Client: My target is a protease inhibitor I42 family protein from Streptomyces: MKTKASKYLAIPLAWGLALGPASATSAAAAPATARPHLPSTPAAHHASAAKRTVLTNADDDRIVVVTAGDDIEVRLTGSRSQGLTYTWNVPQSGDSGVLRRTAARTTPTGGASAVFHAGKPGVIMIASVRTCRPDPGHVCPLVVVPWKVTAKVSRE

My starting design is a 90-residue minibinder: NNELKRYDVMMVLIDEDGDVDTDFKTIEARSVEEVIEMSLEKAREEGFEILKILGIYENKGTYFLNLLVRRVEDPSGELYFNVFLIRPMN

Predicted complex (target, then binder):
């Protein structure tokens, strides 16, 4: 019955002034030397097939490199036992301009998945958290488990 | 240690119904202890009164700051569980 707005949207606070983002250190390698050779191909422009990188629970705390135009899919498995469901939030991007969520799904057993489209170059986190949700009459332990990756999106 | 380091901070707010709201940010600080102090201030800046620090501990490189909070503007209202998860960046 409750209508709830996000609890962290109530007041615009200066979180970032004391805790501002560090300068991103790009680890991108320099482009390879261009080939100086003919023939130039007059072929019609063809889009490269979008690539999809799949990440799971085991990829926690990793750095993932993709190219703008690619997708990242996150598949997090929850669990359910004895009236308790260990539930992942739907994965979120820290910057929808760099990674925009295009699909999301949850399961009754606490799983969550999302697909992100890499829209432009940048360095951004994808994150989720697992918590315990009890059935009626059950009591959860206090368990909060993070999942996070750093996505580096390079120019195509 | 005086050098700034980068930390991933996930902020988790759990209400009495078990509903979860999250936010996250990369921050710079000199130490985990400094990040903990910034997190306490963040909770207050978000309009929460800290009723109790339930625990501060480390597990597998993640530091947990577990708080019991309520909204300052609603002192008879709902209690929240506010957890900060702090990790050094790779």

How does it sit?

Consultant: Mostly through its strands. Binder Met10 and Val12 cover target Ala127 to Val129, binder Phe81, Val83 and Leu85 meet target Leu142, Val144 and Pro146, and several binder residues gather around target Tyr8. These structures and all the binding outcomes are computed, with nothing measured. The starting design is our first reference.

Client: Binder Phe84 has no steady target contact. With glycine in its place, is binding up, down or flat?

Consultant: Sharply down in the prediction, with no reliable pose. Losing a large ring and making the backbone more flexible may destabilize a strand that carries interface residues.

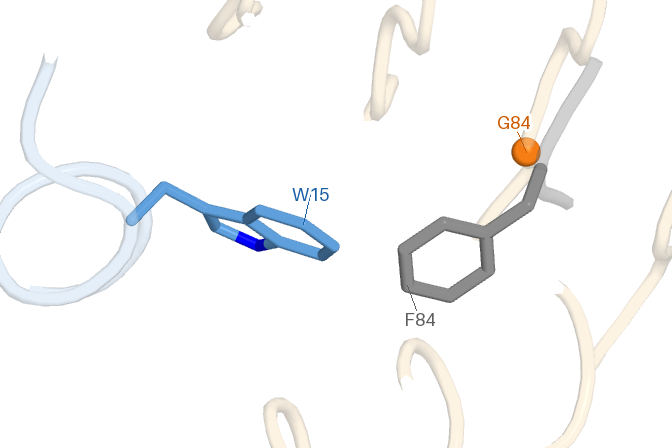
Glycine in place of binder Phe84 near target Trp15, with the old side chain gray, the new residue orange and the target blue. These views use one predicted model apiece and draw its polar contacts as dashes; the description keeps to bonds found in a majority of the models.

Client: Binder Phe24 touches target Gln92, Ser93, Gly94, Met125 and Ala127. True or false: alanine there would outperform the reference.

Consultant: False, it is predicted to do far worse. No convincing pose emerges, probably because a methyl group cannot span the patch the ring covers.

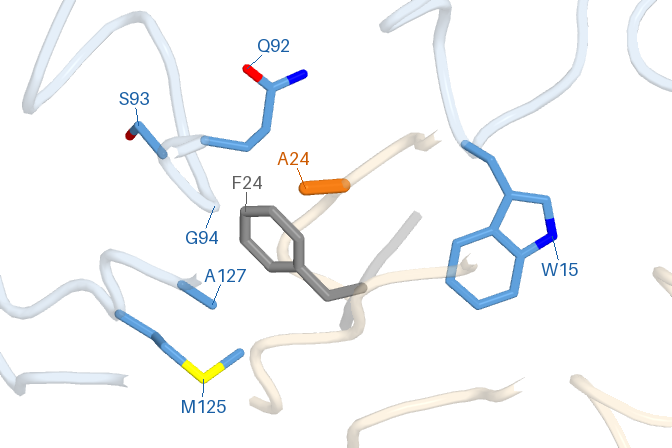
Alanine in place of binder Phe24, with target Gln92 to Gly94, Met125 and Ala127.

Client: Binder Phe64 only grazes target Val144. Does tryptophan there weaken the interaction?

Consultant: Yes, the modelled interaction weakens. Tryptophan rests against Val144, but the pose shifts and binder Leu85 loses that contact, so the larger ring may crowd its neighbour.

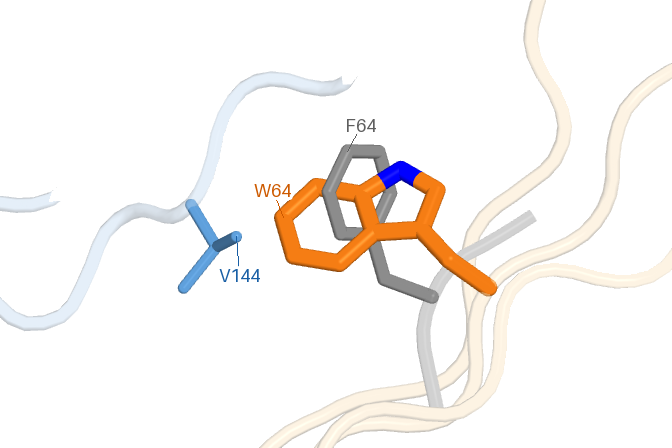
Tryptophan in place of binder Phe64, beside target Val144.

Client: Binder Asp17 brushes target Arg133, and binder Leu85 lies on target Val144 and Pro146. Is binding preserved with glutamate in place of Asp17 and phenylalanine in place of Leu85?

Consultant: No, predicted binding is reduced. In a shifted pose, the glutamate forms a salt bridge with target Lys4 and the phenylalanine adds target Val129. Those gains don't explain the decline, and neither substitution can be blamed alone.

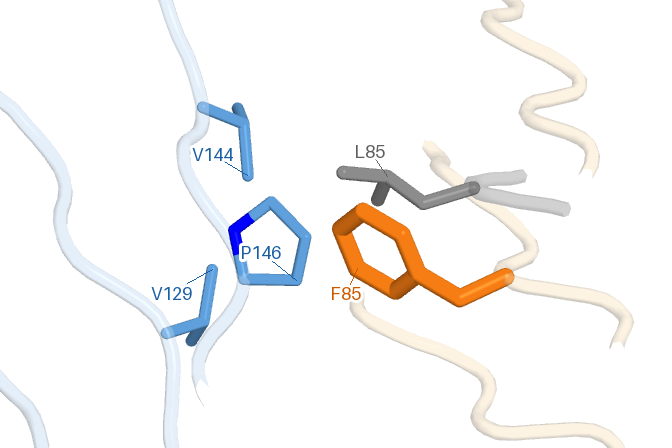
Phenylalanine in place of binder Leu85, with target Val129, Val144 and Pro146.

Client: Binder Thr22 lightly touches target Asn89, Gln92 and Val129. Would ordering arginine there give me a better binder?

Consultant: No, a much worse one is expected, with no dependable pose. A long, positively charged side chain may be hard to accommodate at this partly nonpolar spot.

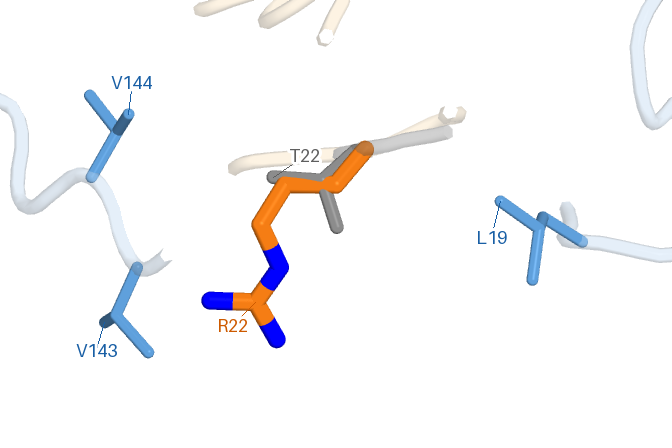
Arginine in place of binder Thr22, with the binders superimposed and target Leu19, Val143 and Val144 drawn.

Client: Binder Lys42, in the helix, makes no lasting target contact. Up, down or flat with glutamate there?

Consultant: Up, by prediction, so this variant becomes the reference. The glutamate has no steady contact either, but the pose shifts and binder Asn66 meets target Leu142. The benefit may be indirect.

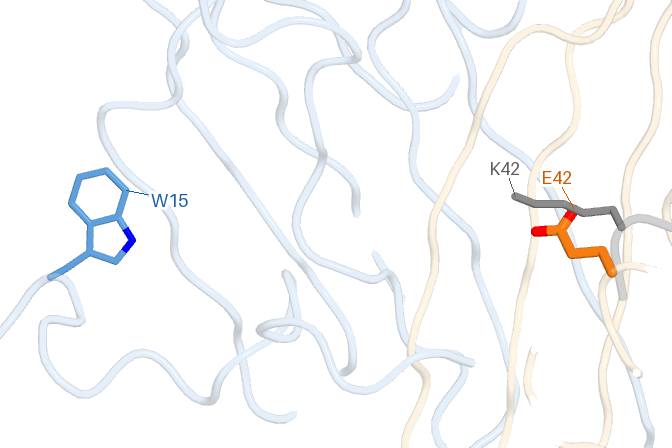
Glutamate in place of binder Lys42, near target Trp15.

Client: Binder Asn66 now touches target Leu142, while binder Arg87 pairs with target Asp61 but sits near the positive target Lys148. True or false: lysine in place of Asn66 plus phenylalanine in place of Arg87 would outperform the reference.

Consultant: True, as modelled, and both carry forward. The lysine hardly reaches Leu142, while the ring lies against target Met125, Pro146 and Lys148. The pose shifts, and binder Arg6 hydrogen-bonds to the backbone of target Val123. Trading charge repulsion for nonpolar packing plausibly helps, though the two substitutions aren't separated.

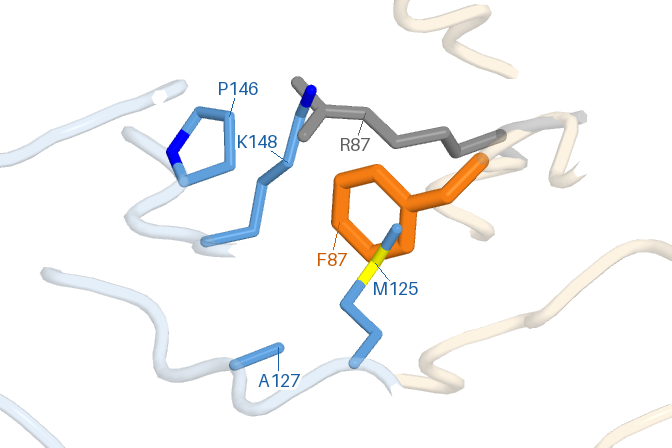
Phenylalanine in place of binder Arg87, with the binders superimposed beside target Met125, Ala127, Pro146 and Lys148.

Client: Binder Asp8 rests on target Met125. Does valine there weaken the interaction?

Consultant: No, the computed interaction is essentially unaffected, and the reference stays. Valine keeps that contact, but binder Phe24 loses it, perhaps offsetting any benefit from removing a charge beside methionine.

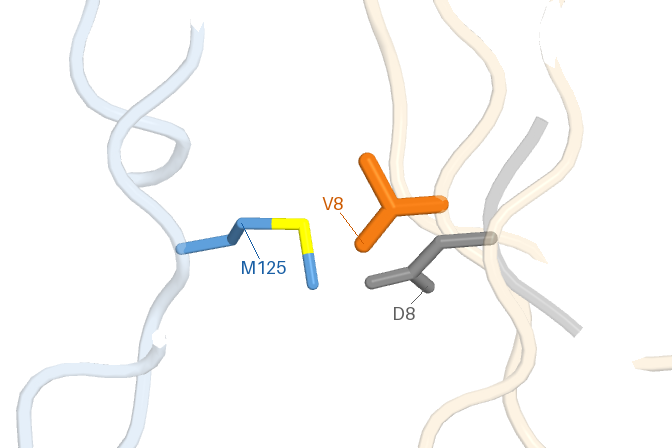
Valine in place of binder Asp8, beside target Met125.

Client: Binder Phe64 now sits against target Pro146. Is binding preserved with asparagine there?

Consultant: No, it is predicted to fall steeply, leaving no trustworthy pose. Since tryptophan also does worse, this position seems to need a nonpolar side chain of about phenylalanine's size.

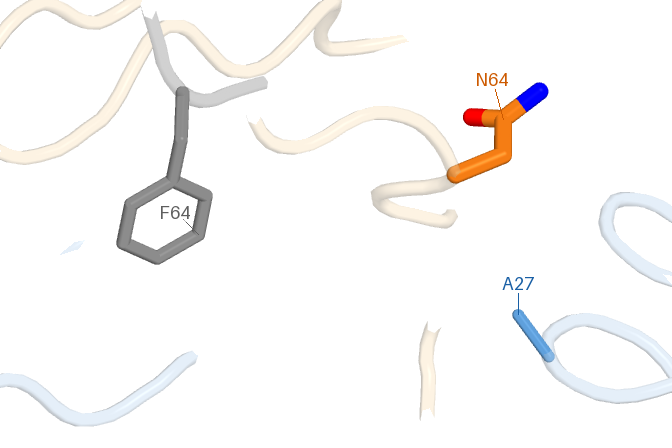
Asparagine in place of binder Phe64, with the binders superimposed and target Ala27 drawn.

Client: Binder Phe24 still spans its patch, and binder Leu85 touches target Val129 and Val144. Would ordering leucine in place of Phe24 and tryptophan in place of Leu85 give me a better binder?

Consultant: No, a far worse one is predicted. The leucine retains only target Gly94 and Met125, the tryptophan lands on target Pro146 and Lys148, and the pose shifts. One site may be underfilled and the other overfilled, but their shares are unknown.

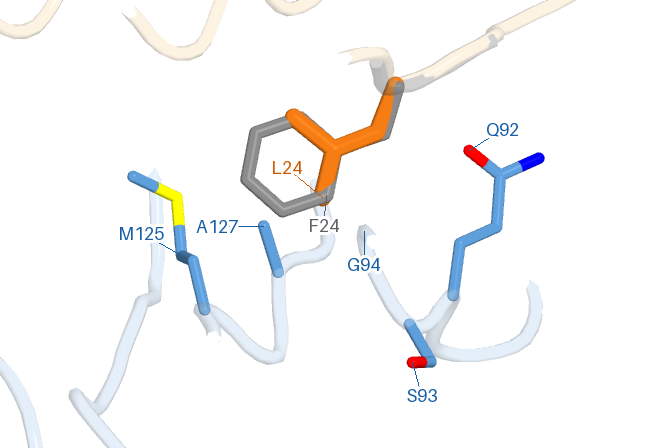
Leucine in place of binder Phe24, with the binders superimposed beside target Gln92 to Gly94, Met125 and Ala127.

Client: Binder Asp8 touches target Met125, and binder Glu42 now has a salt bridge to target Lys7. Up, down or flat with alanine in place of Asp8 and lysine back in place of Glu42?

Consultant: Predicted binding goes up, making this the reference. In a shifted pose, the alanine keeps Met125 and the lysine lies against target Trp15. Binder Asp15 pairs with target Lys7, and binder Leu13 gains a backbone hydrogen bond to target Tyr8. Neither substitution earns sole credit, and since the opposite change at 42 also helps in another variant, its preference may depend on context.

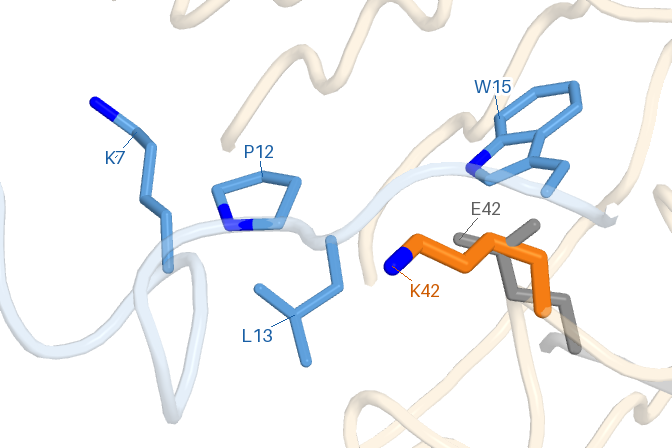
Lysine in place of binder Glu42, with target Lys7, Pro12, Leu13 and Trp15.

Client: Binder Asp19 forms a salt bridge with target Arg133. True or false: glutamate there would outperform the reference.

Consultant: False, the two are predicted to tie, so aspartate stays. Glutamate only skims target Lys7 and Arg133, suggesting that the bridge contributes little.

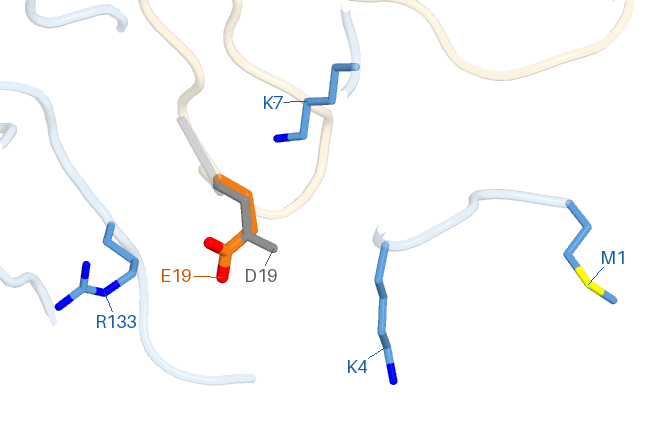
Glutamate in place of binder Asp19, with target Lys4, Lys7 and Arg133.

Client: Binder Glu28 and Glu73 have no steady target partners. Does phenylalanine in place of Glu28, with methionine in place of Glu73, weaken the interaction?

Consultant: Yes, greatly, in the prediction. Neither new residue holds a target contact, yet the binder sits differently. The local contacts don't explain it.

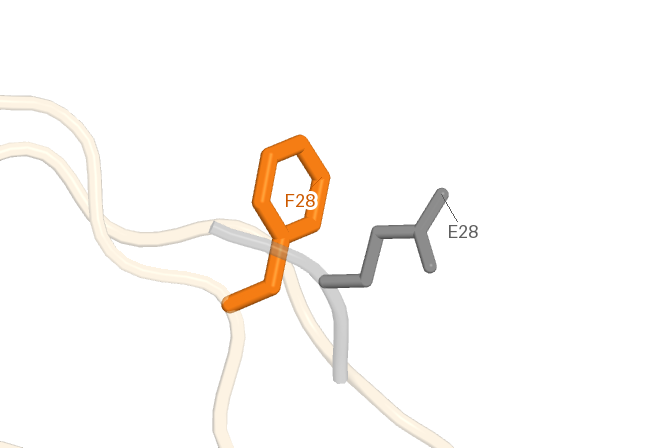
Phenylalanine in place of binder Glu28, with the binders superimposed and no target residue close enough to draw.

Client: Binder Ala8 touches target Met125, while binder Leu13 lies on target Lys7 and Tyr8 and makes that backbone hydrogen bond. Is binding preserved with valine in place of both?

Consultant: No, modelled binding is reduced. The valines still touch Met125 and Tyr8, but position 13 loses Lys7 and the hydrogen bond, and binder Thr26 loses its backbone bond to target Gly94. Valine's branching close to the backbone may fit poorly at either position.

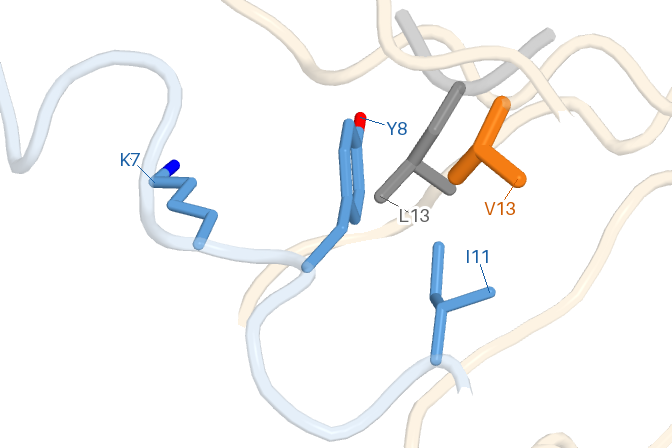
Valine in place of binder Leu13, with target Lys7, Tyr8 and Ile11.

Client: Binder Asp23 grazes target Gln92, and binder Arg71 lies along target Lys7, hydrogen-bonding to its backbone. Would ordering serine in place of Asp23 and aspartate in place of Arg71 give me a better binder?

Consultant: No, an equivalent one is expected, so the reference stands. The serine brushes target Trp15 and Gln92. The aspartate touches and hydrogen-bonds to target Tyr8, while binder Leu13 loses its own bond there, so gains and losses may cancel.

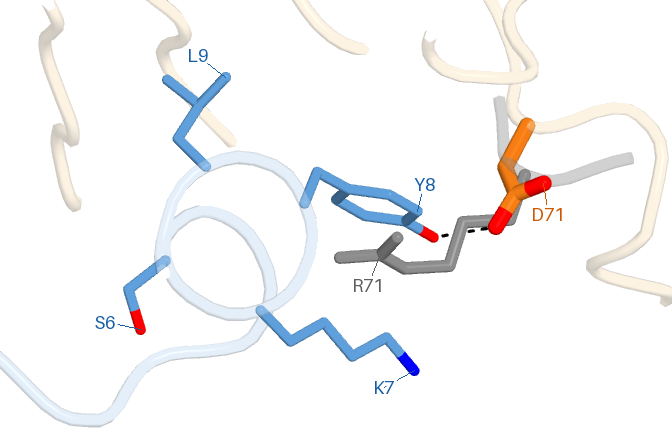
Aspartate in place of binder Arg71, with target Ser6 to Leu9.

Client: Binder Asp21 touches target Lys7 and Tyr8, while binder Thr22 touches target Asn89 and hydrogen-bonds to target Gln92. Up, down or flat with lysine in place of Asp21 and tryptophan in place of Thr22?

Consultant: Flat, as computed, and neither is kept. The pose shifts and the lysine has no steady partner. The tryptophan spreads over target Asn89, Pro91, Gln92 and Ala127 to Val129, but binder Met10 loses Ala127 and Ser128. The ring seems partly to take over surface that was already covered.

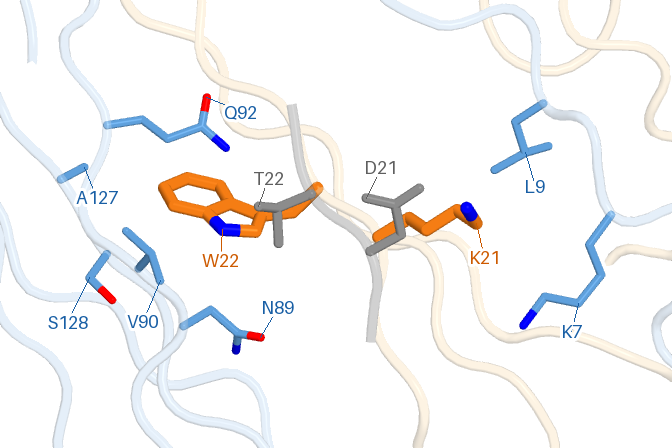
Lysine in place of binder Asp21 and tryptophan in place of binder Thr22, with target Lys7, Asn89, Gln92, Ala127 and Ser128.

Client: Which design comes out best?

Consultant: The one with alanine in place of Asp8, lysine in place of Asn66 and phenylalanine in place of Arg87, with Lys42 restored. It is predicted to bind far better than the start, through a confidently modelled interface: NNELKRYAVMMVLIDEDGDVDTDFKTIEARSVEEVIEMSLEKAREEGFEILKILGIYENKGTYFLKLLVRRVEDPSGELYFNVFLIFPMN

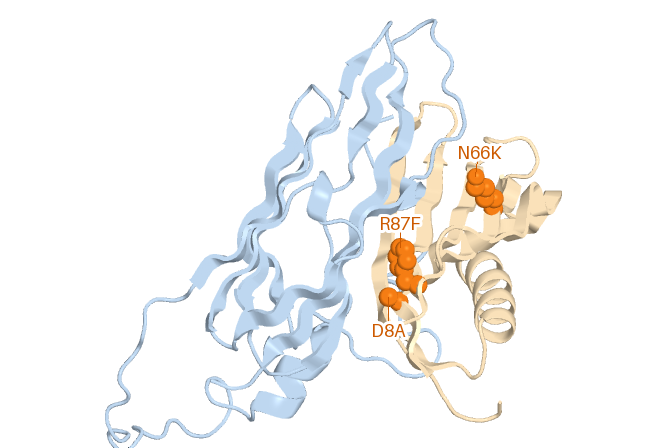
The final complex, with the target pale blue, the binder pale orange and side chains that differ from the start as orange spheres.

Client: So what does this target want?

Consultant: The predictions favor well-fitted nonpolar side chains across its strands: binder Phe24 spanning target Gln92 to Gly94 and Met125 to Ala127, binder Phe64 on target Pro146, and binder Leu85 on target Val129 and Val144. They also favor the binder's small Ala8 and aromatic Phe87 beside target Met125, and its Leu13 against target Lys7 and Tyr8. Of these, only Phe24 and Phe64 are supported by single substitutions.

They disfavor shrinking binder Phe24, replacing Phe64 with something bulkier or polar, and putting arginine at 22, although tryptophan there is tolerated alongside lysine at 21. They also favor keeping binder Phe84 and the Glu28 and Glu73 pair, since a residue can matter even without a steady target contact.